The starting design was a helical minibinder of 92 residues, modelled against an EVE domain-containing protein from an Acidimicrobiales bacterium. All structures and outcomes described here were computer predictions, and none was measured in an experiment.

Target sequence: MSDELTVEEYYARVLITATTGGFMSGWTLGTNYRQMGAGDEVFVHRHGGFGGIVAHGFAVCDPYPGDDDGIEVDEASNDSWWIQVAWSLCKPLEVRLRPEQLAEIAPVTFGAPIRASGHRVDAEEADALRHAFYD

Starting binder: MSEIKKKRAKGLKEYFKKRGPEFSKYRKLLGALKEGKEKELEAIAKKLGKSPREALEVMIEVFSEEELKKIIKIAKKLQEEDEKEIEELLKL

The two are predicted to dock like this:
Amino acid sequence: MSDELTVEEYYARVLITATTGGFMSGWTLGTNYRQMGAGDEVFVHRHGGFGGIVAHGFAVCDPYPGDDDGIEVDEASNDSWWIQVAWSLCKPLEVRLRPEQLAEIAPVTFGAPIRASGHRVDAEEADALRHAFYD
Amino acid sequence: MSEIKKKRAKGLKEYFKKRGPEFSKYRKLLGALKEGKEKELEAIAKKLGKSPREALEVMIEVFSEEELKKIIKIAKKLQEEDEKEIEELLKL
Repeated sequence: MSDELTVEEYYARVLITATTGGFMSGWTLGTNYRQMGAGDEVFVHRHGGFGGIVAHGFAVCDPYPGDDDGIEVDEASNDSWWIQVAWSLCKPLEVRLRPEQLAEIAPVTFGAPIRASGHRVDAEEADALRHAFYD
Repeated sequence: MSEIKKKRAKGLKEYFKKRGPEFSKYRKLLGALKEGKEKELEAIAKKLGKSPREALEVMIEVFSEEELKKIIKIAKKLQEEDEKEIEELLKL
């Protein structure tokens, strides 16, 4: 469960991606899982107290249904879908793209509450996000 | 499980086509990281692009030496496991 990472565990991932440019791990998806596929660019958007975009990477497989550990299960529809992501950079929380920045950078995508993960971003806003993330 | 490995191997091969040369340039940097050498981390940071450099600078500013050593230890373990998994996938 990546949402229960300690500070040290999260920042180990920041360190690996910042220095090597690669780290692969699973990520859960919501109802928009059908809009993602292998090779797609991925931004991790978090909600809550440390909300914003914290990570960038690329999907290395098509979505698949998985259990709590991300192990593939029956193809039948489940409420837990996964992808494997090759992370290019995980940021320190101190320099994440914050919600107020996102509304300015990508107003079509972030002008209203996002209902589920897997939301597709048009190419123009994706370029703006990438530029801002790696600025 | 077998299906997940096949999908990951395919995606990993595509990922390395796009980023393989860049990834191999960071191997020397990883060595300094695994050894917890703060002076060498600063030198590495100066050679990186802006956002990765900022990430390292923030970590050096925010964490004590003891905390950085703990983070580096965890990072070494994760990277070793990741390299082993990648090696297995590339053999498929």

The binder lay mainly against the target helix running from Val7 to Thr20. Binder helix 4 met it with Pro52, Leu56 and Met59, and helix 5 with Ile71, Ile74, Ala75 and Leu78. Binder Lys50 and Ser51 reached the target's C-terminus, while helix 1 touched a separate patch that included target Gln84 and Ala86. Each variant was built on the baseline, the best design up to that point.

## Positions 59 and 71

Next to the baseline, the p.Met59Ile+p.Ile71Ala variant was predicted to bind far worse. Binder Met59 had rested on target Tyr11, Val14 and Leu15, and binder Ile71 on target Glu8, Tyr11 and Ala12. The variant could not be placed reliably, perhaps because two neighboring hydrophobic contacts were disturbed at once.

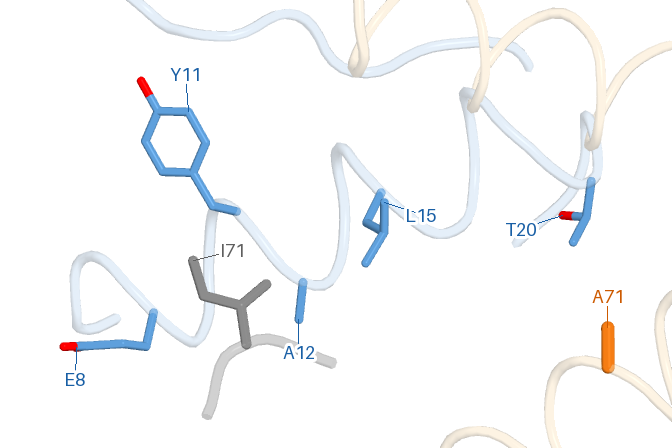
The p.Ile71Ala mutation overlaid on the baseline pose near target Glu8, Tyr11 and Ala12, with the old side chain gray, the new one orange and target residues blue. These views use one predicted model apiece and draw its polar contacts as dashes; the text counts only contacts that most of the models share.

## Positions 29 and 59

Judged against the baseline, p.Leu29Glu+p.Met59Glu conferred greatly diminished binding in the model. No dependable pose emerged. Binder Leu29 had only grazed target Thr19, so the likelier cause was a charge replacing Met59 on a hydrophobic patch, though neither mutation was tested alone.

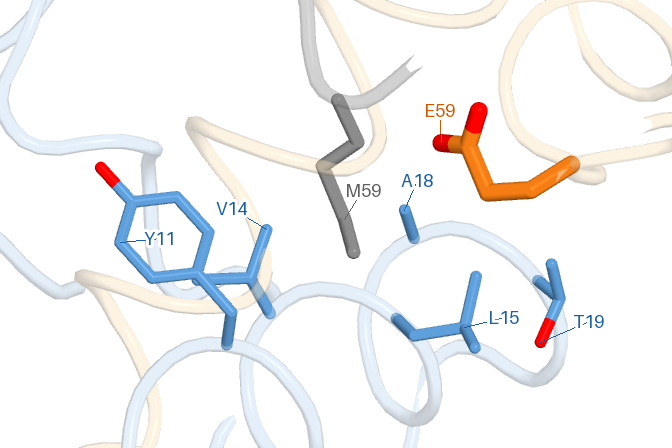
The p.Met59Glu mutation overlaid on the baseline pose beside target Tyr11, Val14 and Leu15.

## Position 52

The p.Pro52Asn variant was expected to bind better, and it became the baseline. Like proline, the asparagine lay against target Ala18, but it also hydrogen-bonded to that residue's backbone, which proline cannot do. This apparently outweighed losing the contact of binder Phe23 with target Thr20 and the bond from binder Ser51 to target Phe133.

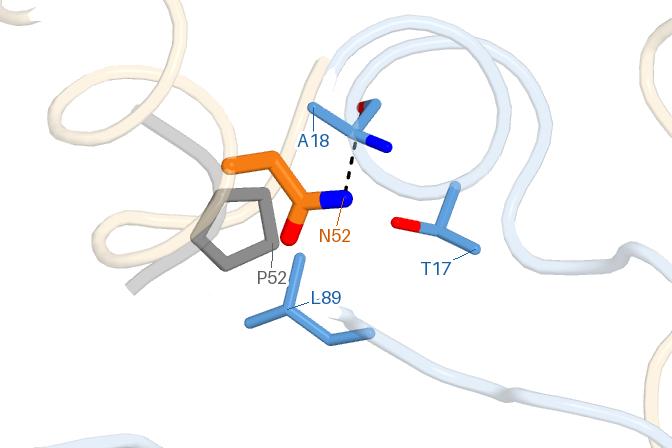
The p.Pro52Asn mutation with target Thr17, Ala18 and Leu89.

## Positions 3 and 72

Versus the baseline, p.Glu3Leu+p.Ile72Val was predicted to be about as good a binder, and it was not kept. Binder Leu3 merely brushed target Glu72, and binder Val72 drew back from target Leu15. Binder Leu30 now met that leucine and Ser51 regained its bond to target Phe133, possibly compensating.

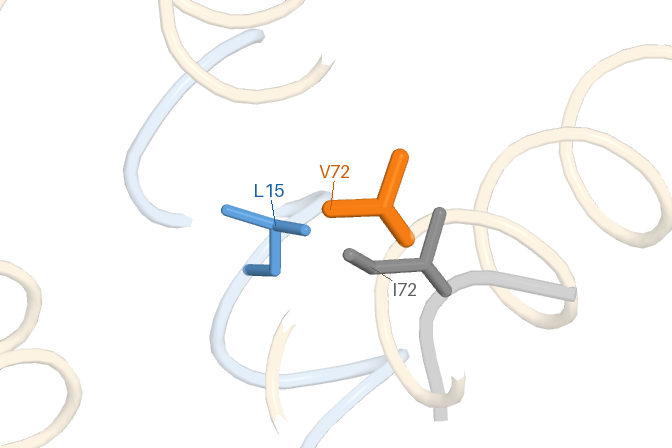
The p.Ile72Val mutation beside target Leu15.

## Position 71

With p.Ile71Val engineered into the binder, the target was predicted to find it a looser partner. Valine touched the same target residues, Glu8, Tyr11 and Ala12, so no lost contact explained the decline. Being one carbon smaller, it may have filled the space less completely.

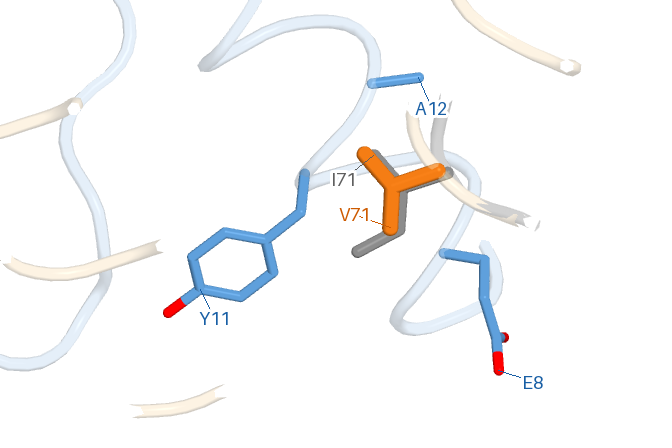
The p.Ile71Val mutation against target Glu8, Tyr11 and Ala12.

## Positions 29 and 75

Next to the baseline, the p.Leu29Ile+p.Ala75Phe variant bound far worse in the model. Binder position 29 kept its contact with target Thr19. Binder Ala75 had sat against target Ala12 and Ile16, whereas phenylalanine met Leu15 and Ile16. The ring was plausibly too bulky for where these helices met, although its effect was not isolated.

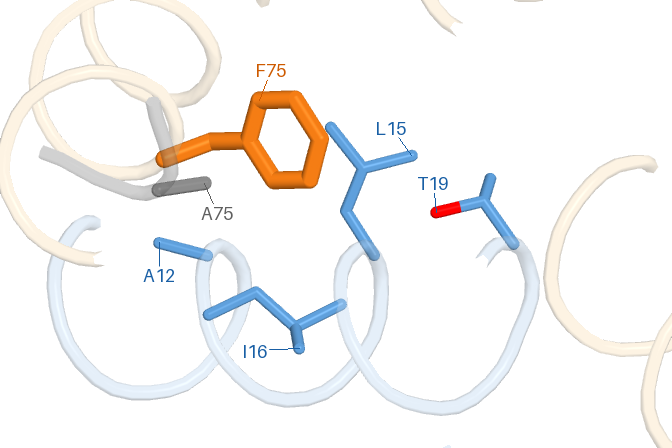
The p.Ala75Phe mutation among target Ala12, Leu15 and Ile16.

## Positions 50 and 70

Judged against the baseline, p.Lys50Val+p.Lys70Glu conferred sharply reduced predicted binding. Binder Lys50 had lain against target Asp135, and binder Lys70 had formed a salt bridge with target Glu8. The variant had no reliable pose. It removed two positive charges near acidic residues and added a negative one, suggesting that charge matching mattered.

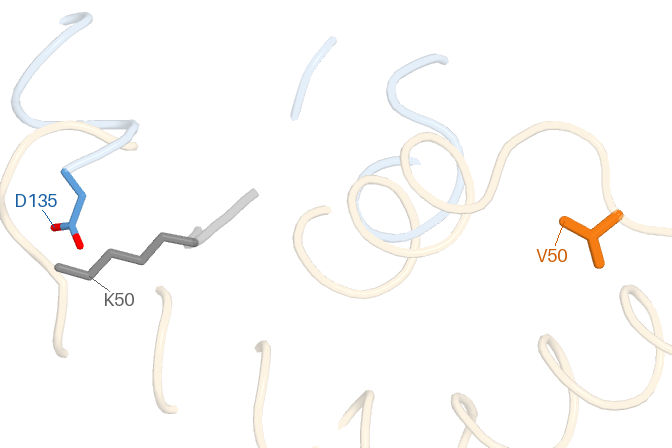
The p.Lys50Val mutation overlaid on the baseline pose near target Asp135.

## Position 56

The p.Leu56Lys variant was expected to bind much worse. Leucine had covered target Ala18 and Thr19, but lysine made no lasting contact, and binder Ser51 stopped packing against target Tyr134. This largely nonpolar spot probably offered nothing to offset the cost of burying a charge.

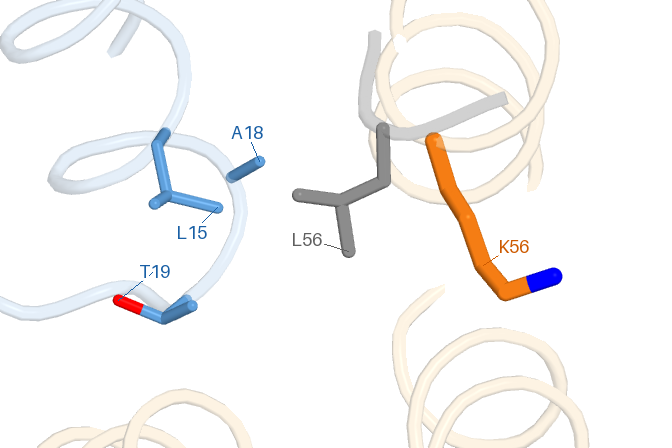
The p.Leu56Lys mutation near target Leu15, Ala18 and Thr19.

## Positions 19 and 54

Versus the baseline, p.Arg19His+p.Glu54Leu was computed to be the weaker binder. Binder Arg19 had hydrogen-bonded to target Ser88, while the shorter histidine had no stable partner. Binder Leu54 touched target Val95 as glutamate had. The lost bond may have contributed, but either mutation could have been responsible.

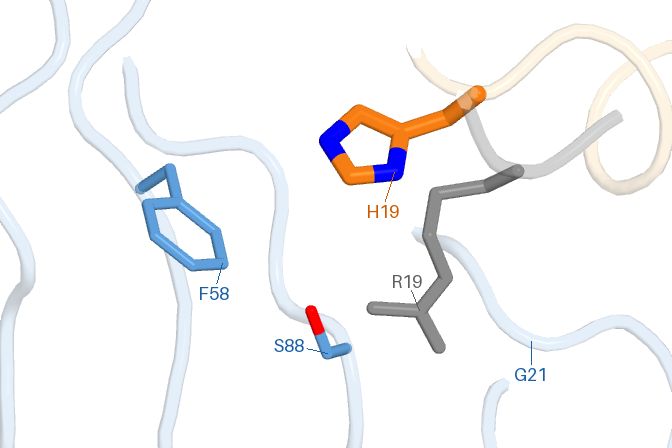
The p.Arg19His mutation near target Gly21, Phe58 and Ser88.

## Positions 26 and 82

With p.Tyr26Trp+p.Asp82Glu built in, the target was predicted to find the binder a tighter partner, and both mutations were carried forward. At binder position 26, the larger ring traded target Ile16 and Thr20 for Leu15, which binder Leu33 released. Binder Glu82, one carbon longer than aspartate, kept target Phe23 and also reached Met24, hydrogen-bonding to its backbone. Binder Gln79 gained target Ile16. The improvement could not be assigned to either mutation alone.

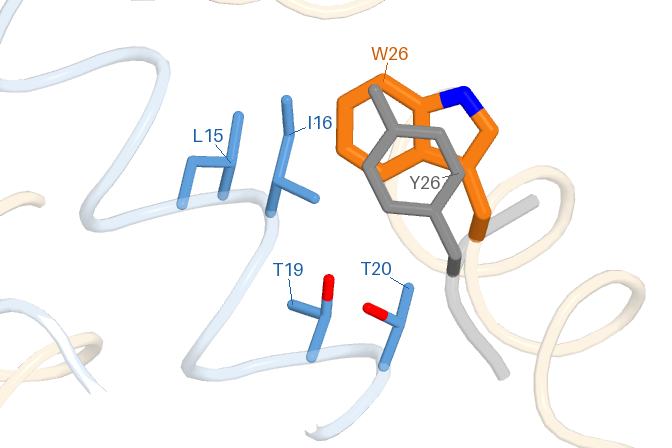
The p.Tyr26Trp mutation with target Leu15, Ile16, Thr19 and Thr20.

## Positions 59 and 82

Next to the baseline, the p.Met59Phe+p.Glu82Phe variant was predicted to bind far worse. Its placement on the target was uncertain. A rigid ring may have fitted poorly where flexible binder Met59 had lain, and phenylalanine's side chain could not replace the hydrogen bond from binder Glu82 to target Met24.

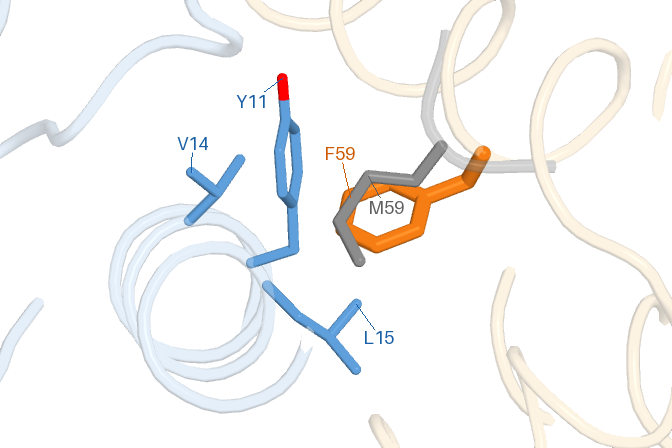
The p.Met59Phe mutation with target Tyr11, Val14 and Leu15.

## Position 19

Judged against the baseline, p.Arg19Lys conferred essentially no change in modelled binding and was not adopted. In this baseline, arginine only skimmed target Thr20. Lysine packed against it and hydrogen-bonded to the backbone of target Gly22, so added contacts did not guarantee a gain.

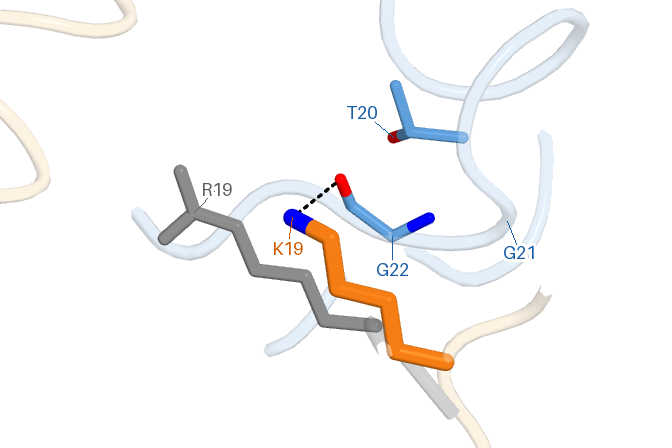
The p.Arg19Lys mutation beside target Thr20, Gly21 and Gly22.

## Positions 55 and 58

The p.Ala55Val+p.Val58Tyr variant was expected to bind worse. Binder Val55 added target Ala18 to its contact with Pro92, and binder Tyr58 stayed on target Pro92 and Glu94. However, binder Glu54 lost target Val95, hinting that the extra bulk had nudged helix 4.

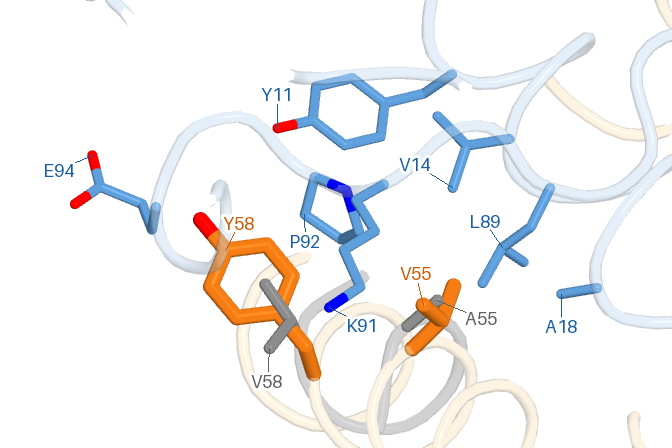
The p.Ala55Val and p.Val58Tyr mutations near target Ala18, Pro92 and Glu94.

## Position 54

Versus the baseline, p.Glu54Pro was predicted to be much the weaker binder. Proline lost target Val95, binder Lys50 lost target Asp135, and binder Ser51 lost its bond to the backbone of target Tyr134. Lacking a backbone NH, proline may have distorted this end of helix 4.

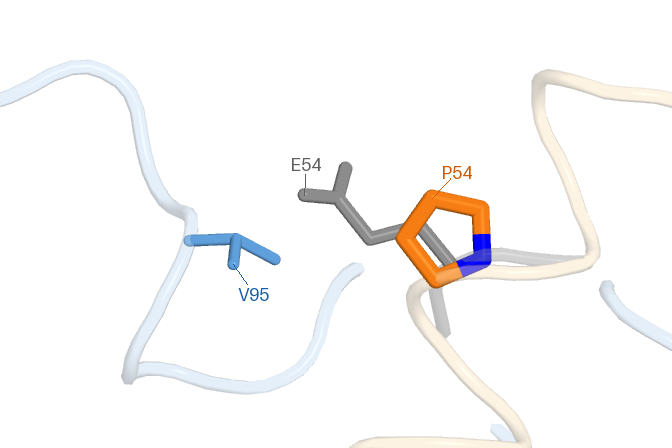
The p.Glu54Pro mutation near target Val95.

## Positions 54 and 56

With p.Glu54Asp+p.Leu56Phe introduced, the target was expected to find the binder a looser partner. Binder Asp54 fell short of target Val95, and binder Phe56 kept target Thr19 but exchanged Ala18 for Leu15. Binder Leu33 and Ile71 also gained that leucine, which apparently did not make up for the losses.

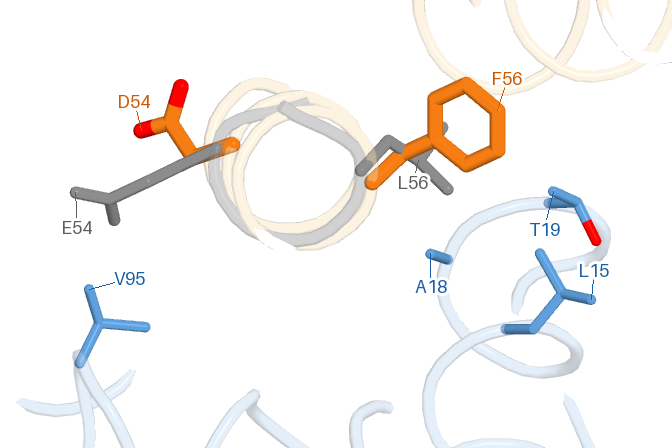
The p.Glu54Asp and p.Leu56Phe mutations with target Leu15, Ala18, Thr19 and Val95.

## Position 15

Next to the baseline, the p.Tyr15Phe variant bound about equally well in the model and was not retained. Without its hydroxyl, the ring kept target Gly22 and Ala86 but lost target Phe23 and Met24. Those two contacts seemed to add little.

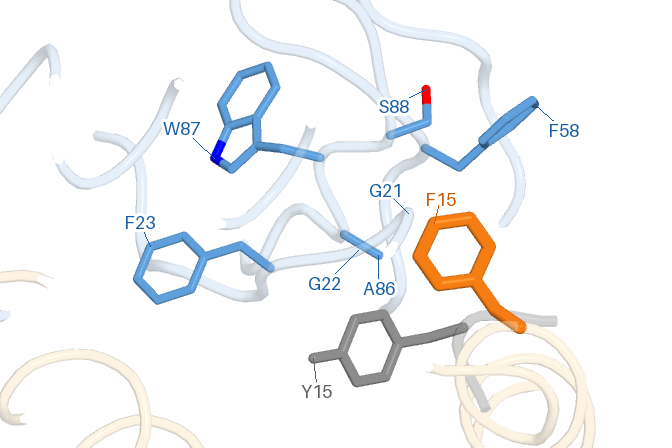
The p.Tyr15Phe mutation near target Gly22, Phe23 and Ala86.

## Positions 14 and 71

Judged against the baseline, p.Glu14Phe+p.Ile71Ser conferred greatly diminished predicted binding. Binder Ser71 exchanged isoleucine's packing for a hydrogen bond to the backbone of target Glu8. The pose shifted: binder Phe14 met target Val42, binder Glu67 came near the like-charged target Glu8, and binder Tyr15 and Lys50 lost target Ala86 and Asp135, respectively. The result fitted a need for hydrophobic bulk at position 71, though Phe14 may have contributed.

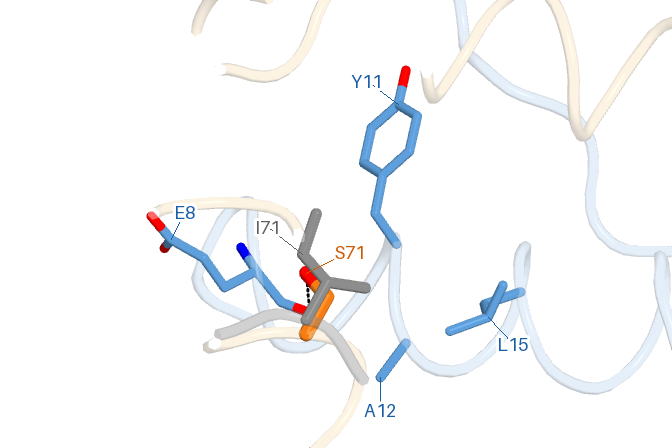
The p.Ile71Ser mutation with target Glu8, Tyr11 and Ala12.

## Positions 8 and 14

The p.Arg8Leu+p.Glu14Gln variant was expected to bind about equally, leaving the baseline in place. Binder Leu8 kept target Cys61 and added Gln84, perhaps offsetting the loss of arginine's salt bridge to target Glu72. Binder Gln14 gave up only a glancing contact with target Phe58.

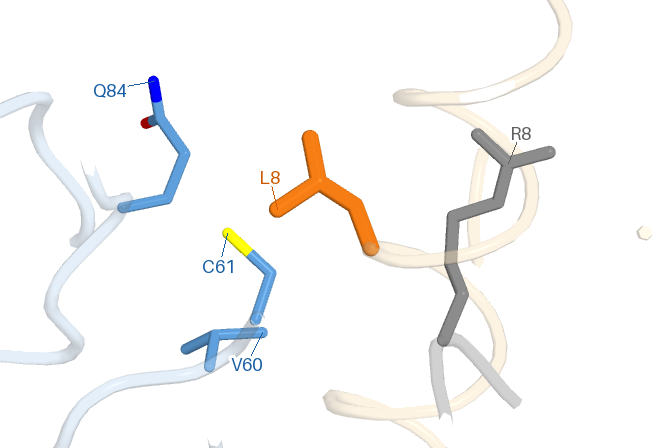
The p.Arg8Leu mutation near target Val60, Cys61 and Gln84, with the old binder overlaid on the new pose.

## Position 22

Versus the baseline, p.Glu22Met was predicted to be the stronger binder, and it was kept. Glutamate had touched target Thr20, yet methionine made no consistent contact. Instead, binder Arg19 gained target Gly22, binder Phe23 gained target Thr19, and binder Trp26 hydrogen-bonded to that threonine, while binder Arg8 lost target Cys61. The benefit was probably indirect, through a resettling of the binder's loop.

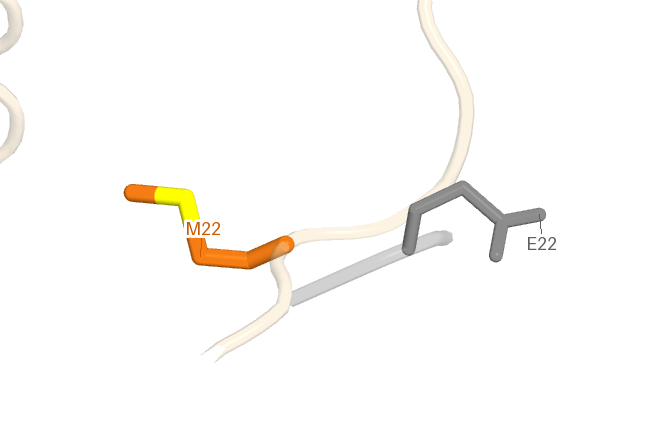
The p.Glu22Met mutation, with the old binder overlaid on the new pose and no target residue close enough to be drawn.

## What the predictions favored

The best design carried p.Glu22Met+p.Tyr26Trp+p.Pro52Asn+p.Asp82Glu. It was predicted to bind far better than the starting design, with a confidently modelled interface.

Final binder: MSEIKKKRAKGLKEYFKKRGPMFSKWRKLLGALKEGKEKELEAIAKKLGKSNREALEVMIEVFSEEELKKIIKIAKKLQEEEEKEIEELLKL

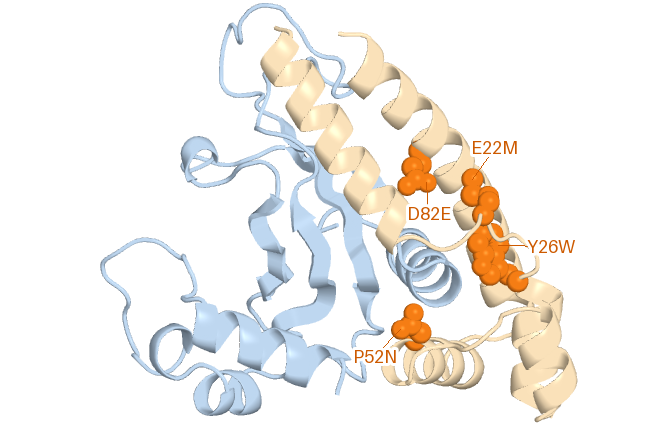
The final complex, with the target pale blue, the binder pale orange and the side chains that differ from the start as orange spheres.

The predictions favored a closely fitted hydrophobic surface against the target helix from Glu8 to Thr19. Single mutations supported leucine over lysine at binder position 56 and isoleucine over valine at 71. Paired mutations suggested, less firmly, keeping flexible Met59 and small Ala75, and avoiding extra bulk at 55 and 58.

Around that core, the models favored polar side chains able to reach the target backbone: binder Asn52 at target Ala18 and, in combination with Trp26, binder Glu82 at target Met24. They also favored methionine in the binder loop at 22, and retaining Glu54 and the pair of lysines near target Asp135 and Glu8. Binder positions 3, 8, 15 and 72 tolerated the substitutions tried, as did 19 with lysine. The changes to avoid were charges on the hydrophobic face, smaller residues at 71, large rings where the helices met closely, and proline at 54.